Student: The target is a DUF6285 domain-containing protein from Alphaproteobacteria.

Target sequence: MRDQPTAANLLDTALKIYRERLLPLLPAEHRYEALMVANAIAISARQVEAGDAPLEEARRRLAAIYPDDDGSLSDLETRLSSEIRQGAFDQDGPNRDAAFDYLWWRTRAKAAESNPRASQLRG

Starting nanobody: QVQLQESGGGLVQPGGSLRLSCAASGFTLGSKNMSWVRQAPGEGREWVSYIVKGSSLTYYARSVKGRFTIARDNVKNTLYLLMDSLKSDDTAVYYCARVDRVAGGLPKYDHWGQGTQVTVSS

Here is the predicted structure of the unmutated complex.
């Protein structure tokens, strides 16, 4: 079996090596700076991993609402907000259900950034 | 060039089951959102079920939720509607339809099949 390293995998590996092999060798007067470097790598790894997956899921869910629109996520969310305010989704239908499903998912995705256990539900 | 052809309709007793098929040609089925839409005698067309391109996301009209299942077979390029617990109110011509765009929050379809008759009667 062969896995290609992702950017997140590479950052996790770099963090592991840094914490386990390099950090203990650094002088005590640089310990705060060294921990800041480790933290920056860890945050970047989480953002790369989380950013790609939530964006892909958002596009998949927005395709349920707007299959004909390949615009940016920002443009699509602006369109969604505007059309909700205009009452476009007041009638029952698949795009109404998809819109509310997206908003519910988006709320839970924000909660999952604060509490990873909330991300166990799969669509 | 795009073609949609439904099959699998028939006469069934209340509580029975049917599986409808929609064979697609001229496009990759998984590249478009697709619907099942039905039309009962003397009534307008009613959306039944919807499946999202490139994913397993599905949606159902409230009248069929829990009884019907939409599914896609990308190898056979075929869309299915599995209908369980059929009621007389489900009697209609069932159409497979390809979503072109969304306007006013509603799907607009650019291609329809010819339809398959489902009749639920005692």
């Amino acid at each position: 079996m062969r896995d290609q390293p992702t950017a997140a995998n590479l950052l996790d590996t770099a963090l592991k090596i840094y914490r386990e092999r390099l950090l203990p060798l650094l002088p005590a007067e640089h310990r705060y700076e060294a921990l800041m470097v480790a933290n920056a790598i860890a945050i970047s790894a989480r953002q790369v991993e989380a950013g790609d997956a939530p964006l892909e899921e958002a596009r998949r869910r927005l395709a349920a609402i707007y299959p004909d629109d390949d615009g940016s996520l920002s443009d699509l969310e602006t369109r969604l907000s505007s059309e909700i305010r205009q009452g476009a989704f007041d009638q029952d239908g698949p795009n109404r259900d998809a819109a509310f499903d997206y908003l519910w998912w988006r709320t839970r995705a924000k909660a999952a950034e604060s509490n990873p256990r909330a991300s166990q539900l799969r669509g | 060039q795009v073609q949609l052809q439904e099959s699998g309709g028939g006469l069934v007793q209340p509580g029975g089951s049917l599986r409808l098929s929609c064979a697609a040609s001229g496009f990759t089925l998984g590249s478009k959102n697709m619907s099942w839409v039905r039309q009962a005698p003397g009534e307008g067309r009613e959306w039944v079920s919807y499946i999202v391109k490139g994913s397993s996301l599905t949606y159902y009209a409230r009248s069929v939720k829990g009884r019907f299942t939409i599914a896609r077979d990308n190898v056979k390029n075929t869309l299915y509607l599995l209908m369980d617990s059929l009621k007389s109110d489900d009697t209609a011509v069932y159409y497979c339809a390809r979503v072109d765009r969304v306007a006013g929050g509603l799907p607009k379809y650019d291609h329809w099949g010819q339809g398959t008759q489902v009749t639920v009667s005692s």

Tutor: All structures and binding changes here are a model's predictions, not measurements.

Student: Numbering sequentially along each chain, is the binder's Y50E/V52L deleterious to binding?

Tutor: Yes, it is predicted to be deleterious. In CDR2, Y50 packs against target A64 and P94 and hydrogen-bonds to N95 and the A64 backbone, while V52 rests on target A63 and A64. The variant has no reliable pose. Glutamate probably cannot replace the ring's packing, though either mutation could be responsible.

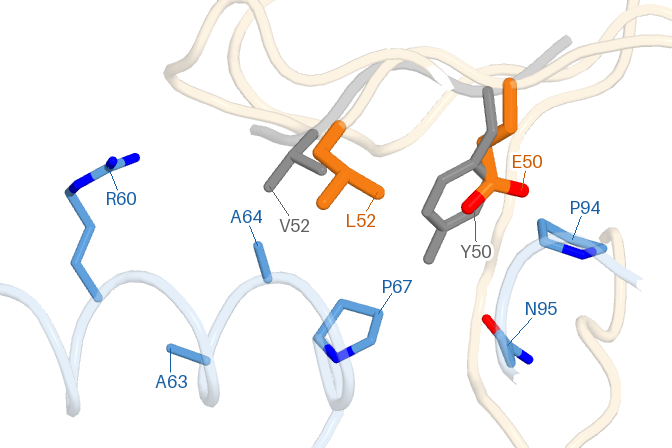
Y50E/V52L, with old side chains gray, new ones orange, and target residues including A64, P94 and N95 blue. In every panel, a dashed line is a polar contact in that particular model; the text follows the consensus of the predictions, so the two can differ.

Student: Is the K53R/G105V version a better binder than the parent sequence?

Tutor: No, it is predicted to be far poorer. Binder K53 lies against target A63 and hydrogen-bonds to the P67 backbone; G105, in CDR3, grazes target A88, F89 and N95. Valine may crowd that spot, but with paired mutations and no dependable pose, the cause stays open.

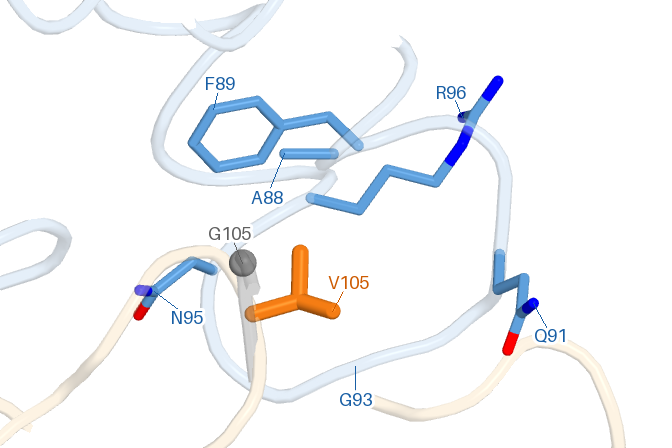
G105V beside target A88, F89 and N95.

Student: Does L106Q favor or disfavor binding?

Tutor: It does neither in the prediction, so the parent sequence stays. This CDR3 leucine skims target Q91 and N95. Glutamine also reaches target A88, D92 and G93, but only lightly, and binder Y59 loses its hydrogen bond to target D101.

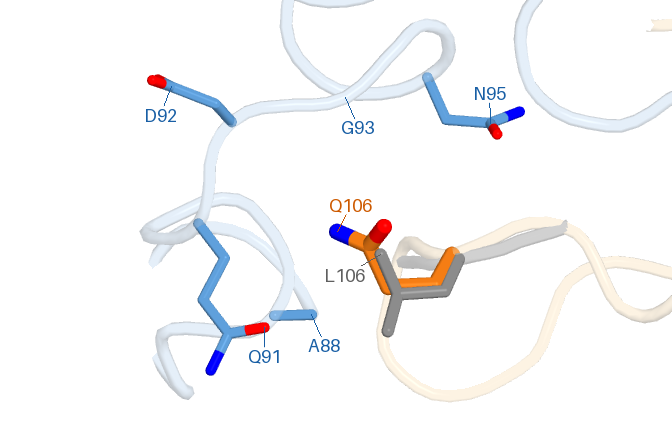
L106Q near target Q91, D92 and N95.

Student: With N33M, is binding tightened or loosened?

Tutor: Greatly loosened, by the look of the model. N33, in CDR1, hydrogen-bonds to the target's A63 backbone and packs against P67. Methionine is longer and cannot donate that bond, which may explain why no convincing complex emerges.

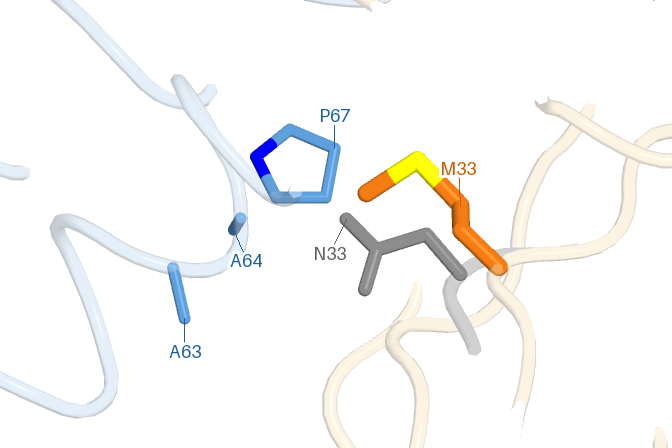
N33M with target A63, A64 and P67.

Student: If we introduce Y59L, should we expect the binder to improve?

Tutor: No, expect a steep decline. Y59, in CDR2, lies across target P94, D97 and A98 and hydrogen-bonds to D101. The variant cannot be placed reliably, perhaps because leucine lacks the reach and flat face to cover that patch.

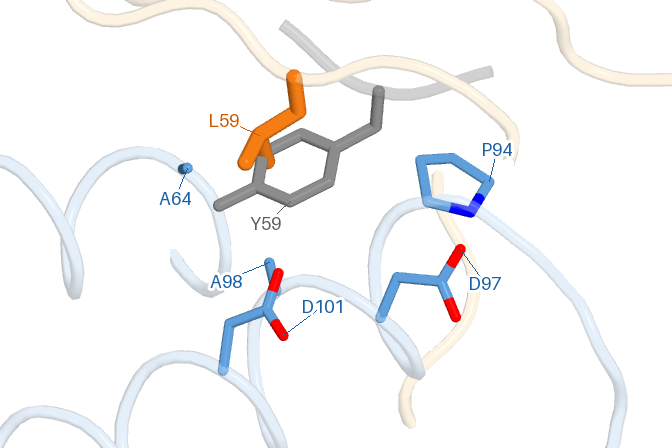
Y59L with target P94, D97, A98 and D101.

Student: Is P107Y deleterious to binding?

Tutor: Yes, deleterious in the prediction. Binder P107 sits against target P94, and with tyrosine the pose becomes uncertain. A compact proline plausibly fits here while also restraining CDR3.

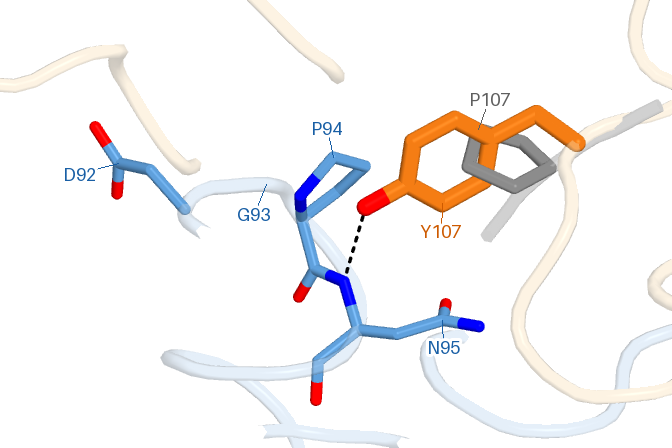
P107Y near target G93, P94 and N95.

Student: Does Y50F make a better binder than the parent sequence?

Tutor: No, a poorer one is predicted. Phenylalanine keeps the ring but lacks the hydroxyl that can bond to target N95 and the A64 backbone, and no trustworthy pose remains. This step suggests that packing alone is insufficient here.

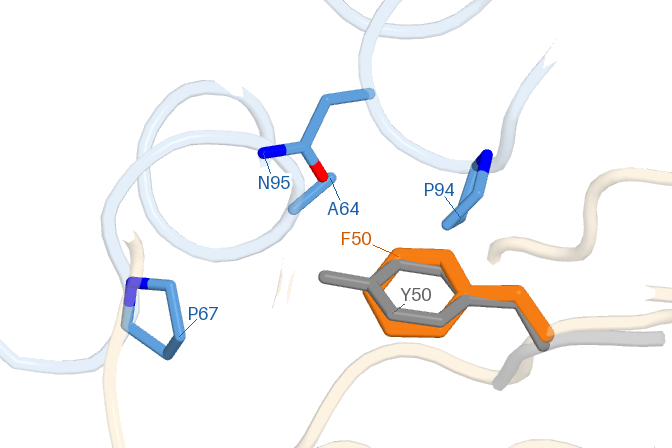
Y50F with target A64, P94 and N95.

Student: Comment on whether G30N/V102Q favors or disfavors binding.

Tutor: It favors predicted binding, and both mutations join the parent sequence. In CDR3, V102 packs against target Y66, P67 and N95, with its backbone hydrogen-bonded to D68 and R79. Q102 trades these for a hydrogen bond to target E83 and packing against F89 and N95, so its longer, polar side chain seems to find new partners. Binder position 30, in CDR1, has no lasting contact either way. That points toward V102Q, but this step does not isolate it.

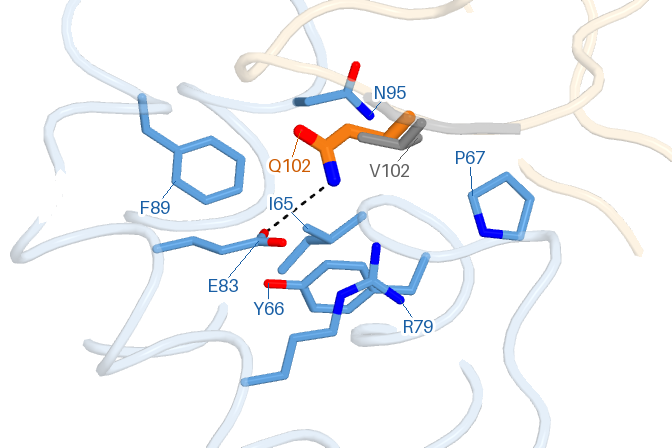
V102Q among target Y66, P67, E83, F89 and N95.

Student: Does G105Y tighten or loosen binding?

Tutor: It loosens modelled binding sharply. Binder G105 just brushes target A88, F89, N95 and R96, and tyrosine leaves no credible pose. As the earlier pair containing G105V hints, this position may need glycine's small size or backbone freedom.

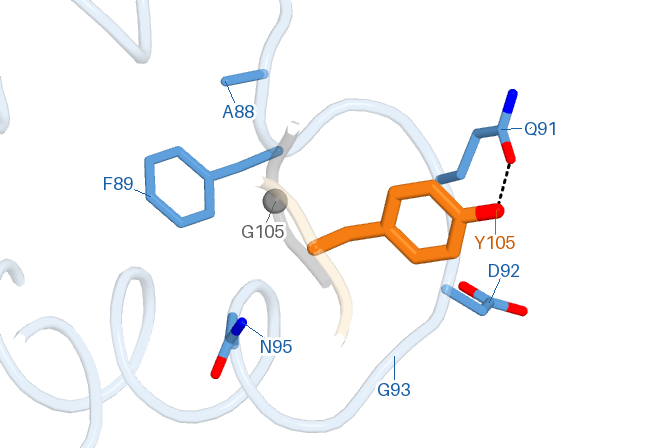
G105Y beside target A88, F89 and N95.

Student: Should we expect an improvement from S56P?

Tutor: No, expect no meaningful change. Neither serine nor proline keeps a target contact at this CDR2 position. The loop apparently tolerates the stiffer residue, but the parent sequence retains serine.

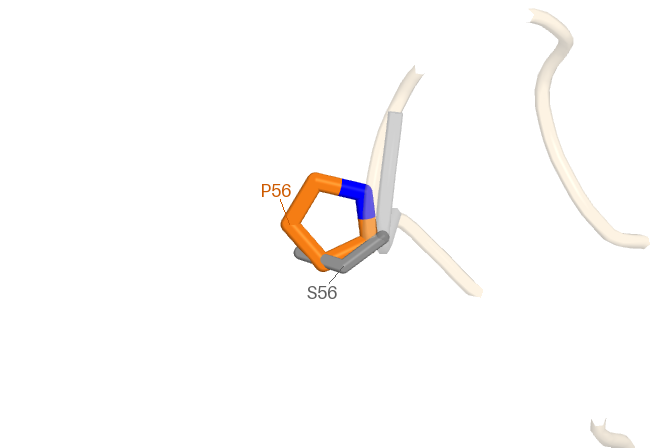
S56P, with no target residue close enough to draw.

Student: Is L106D/P107L deleterious?

Tutor: Yes, the pair is predicted to be deleterious. Binder L106 lightly touches target Q91, D92 and N95, whereas aspartate holds no steady contact. Binder L107 still meets target P94, and binder V99 gains packing against target P67. Aspartate may be repelled by target D92, or the loop may miss proline's rigidity; this step cannot separate those effects.

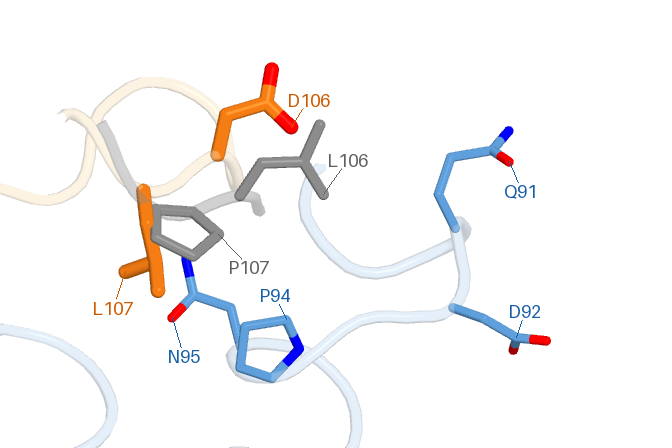
L106D/P107L near target Q91, D92, P94 and N95.

Student: Is the K53W/D100P version better than the parent sequence?

Tutor: No, it is a much poorer binder in the model. Binder K53 engages target A63 and the P67 backbone, while D100, in CDR3, only skirts target P67 and D68. The variant's placement is unresolved. Tryptophan could be too bulky, or proline could distort the loop.

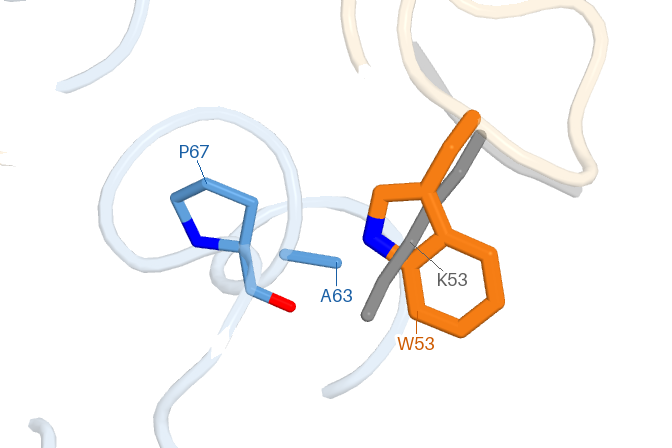
K53W beside target A63 and P67.

Student: On the current parent sequence, does L106Q favor or disfavor binding?

Tutor: It favors predicted binding and is carried forward. Leucine's glancing contacts with target Q91, D92 and N95 give way to a hydrogen bond to the D92 backbone, a natural partner for an uncharged amide. The same mutation is neutral in the starting nanobody, so G30N/V102Q may position CDR3 to allow this bond.

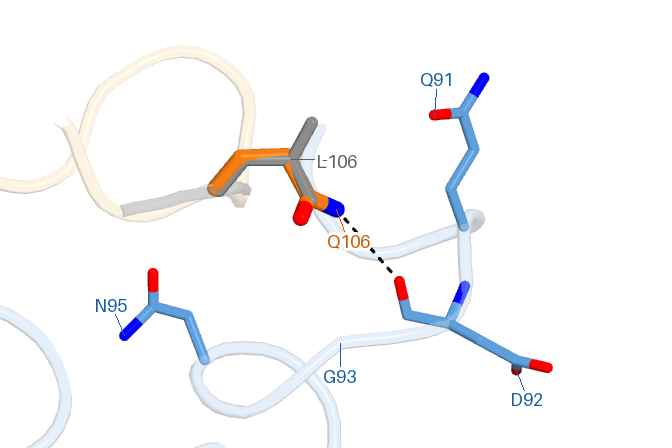
L106Q with target Q91, D92, G93 and N95.

Student: With Y50F/S55L, is binding tightened or loosened?

Tutor: Loosened a great deal, going by the prediction. Y50F again removes the hydroxyl that serves target A64 and N95, and the pose is uncertain. Binder S55 only grazes target R60. Leucine there may add a penalty, but the parent sequence differs from that of the lone Y50F step, so its share is unclear.

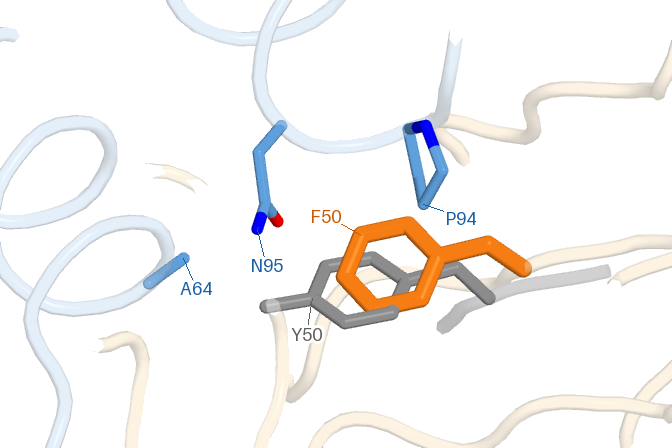
Y50F beside target A64, P94 and N95.

Student: If we introduce S56D, should the binder improve?

Tutor: Yes, improvement is expected, and the mutation is kept. Serine has no persistent contact, while aspartate just reaches target R60. Attraction between opposite charges is a plausible reason, although the contact is faint and binder Y59 loses its hydrogen bond to target D101, so the contacts explain the gain only partly.

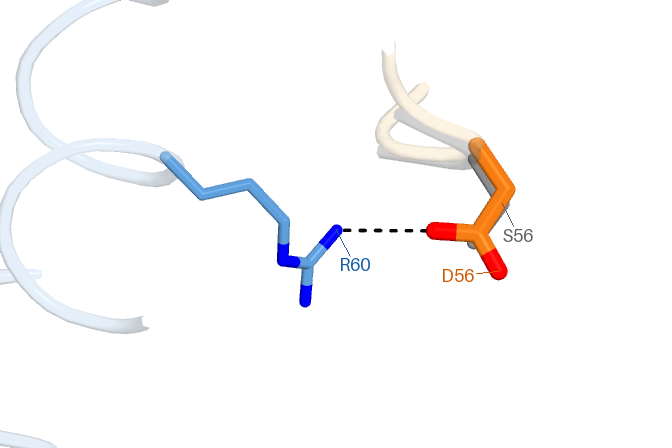
S56D near target R60.

Student: Which design is best overall?

Tutor: The one carrying G30N/S56D/V102Q/L106Q. It is predicted to bind far better than the starting nanobody, with moderate confidence in the interface.

Final sequence: QVQLQESGGGLVQPGGSLRLSCAASGFTLNSKNMSWVRQAPGEGREWVSYIVKGSDLTYYARSVKGRFTIARDNVKNTLYLLMDSLKSDDTAVYYCARVDRQAGGQPKYDHWGQGTQVTVSS

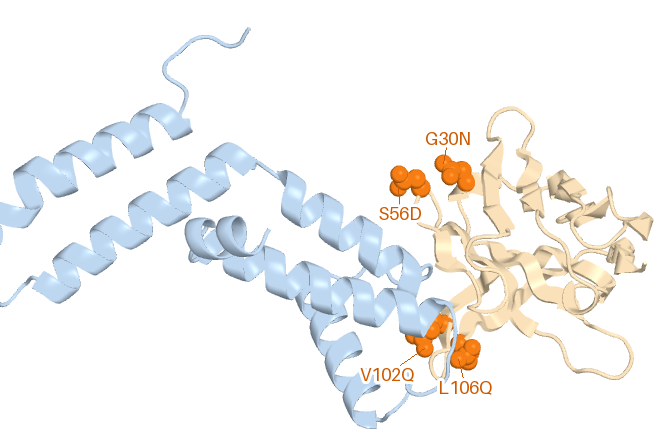
The final complex, with the target pale blue, the binder pale orange, and the G30N/S56D/V102Q/L106Q side chains as orange spheres.

Student: What does this target want from a binder?

Tutor: The predictions favor close packing and hydrogen bonds around two target patches, A63 to P67 and P94 to A98. Binder Y50 bridges them and appears to need its hydroxyl. Binder N33, V52 and K53 hold the first patch, with a short amide preferred over methionine at 33. Binder W47, Y59 and P107 cover the second, where Y59's ring seems more important than its hydrogen bond.

Around that core, the predictions favor polar binder residues: glutamine at 102 toward target E83, seen only alongside G30N; glutamine at 106 toward the target's D92 backbone, once that pair is present; and aspartate at 56 near target R60. They disfavor replacing the binder's Y50 or Y59, adding bulk at G105, or giving up P107. Replacements of binder K53 also fare badly, though that evidence comes only from paired mutations.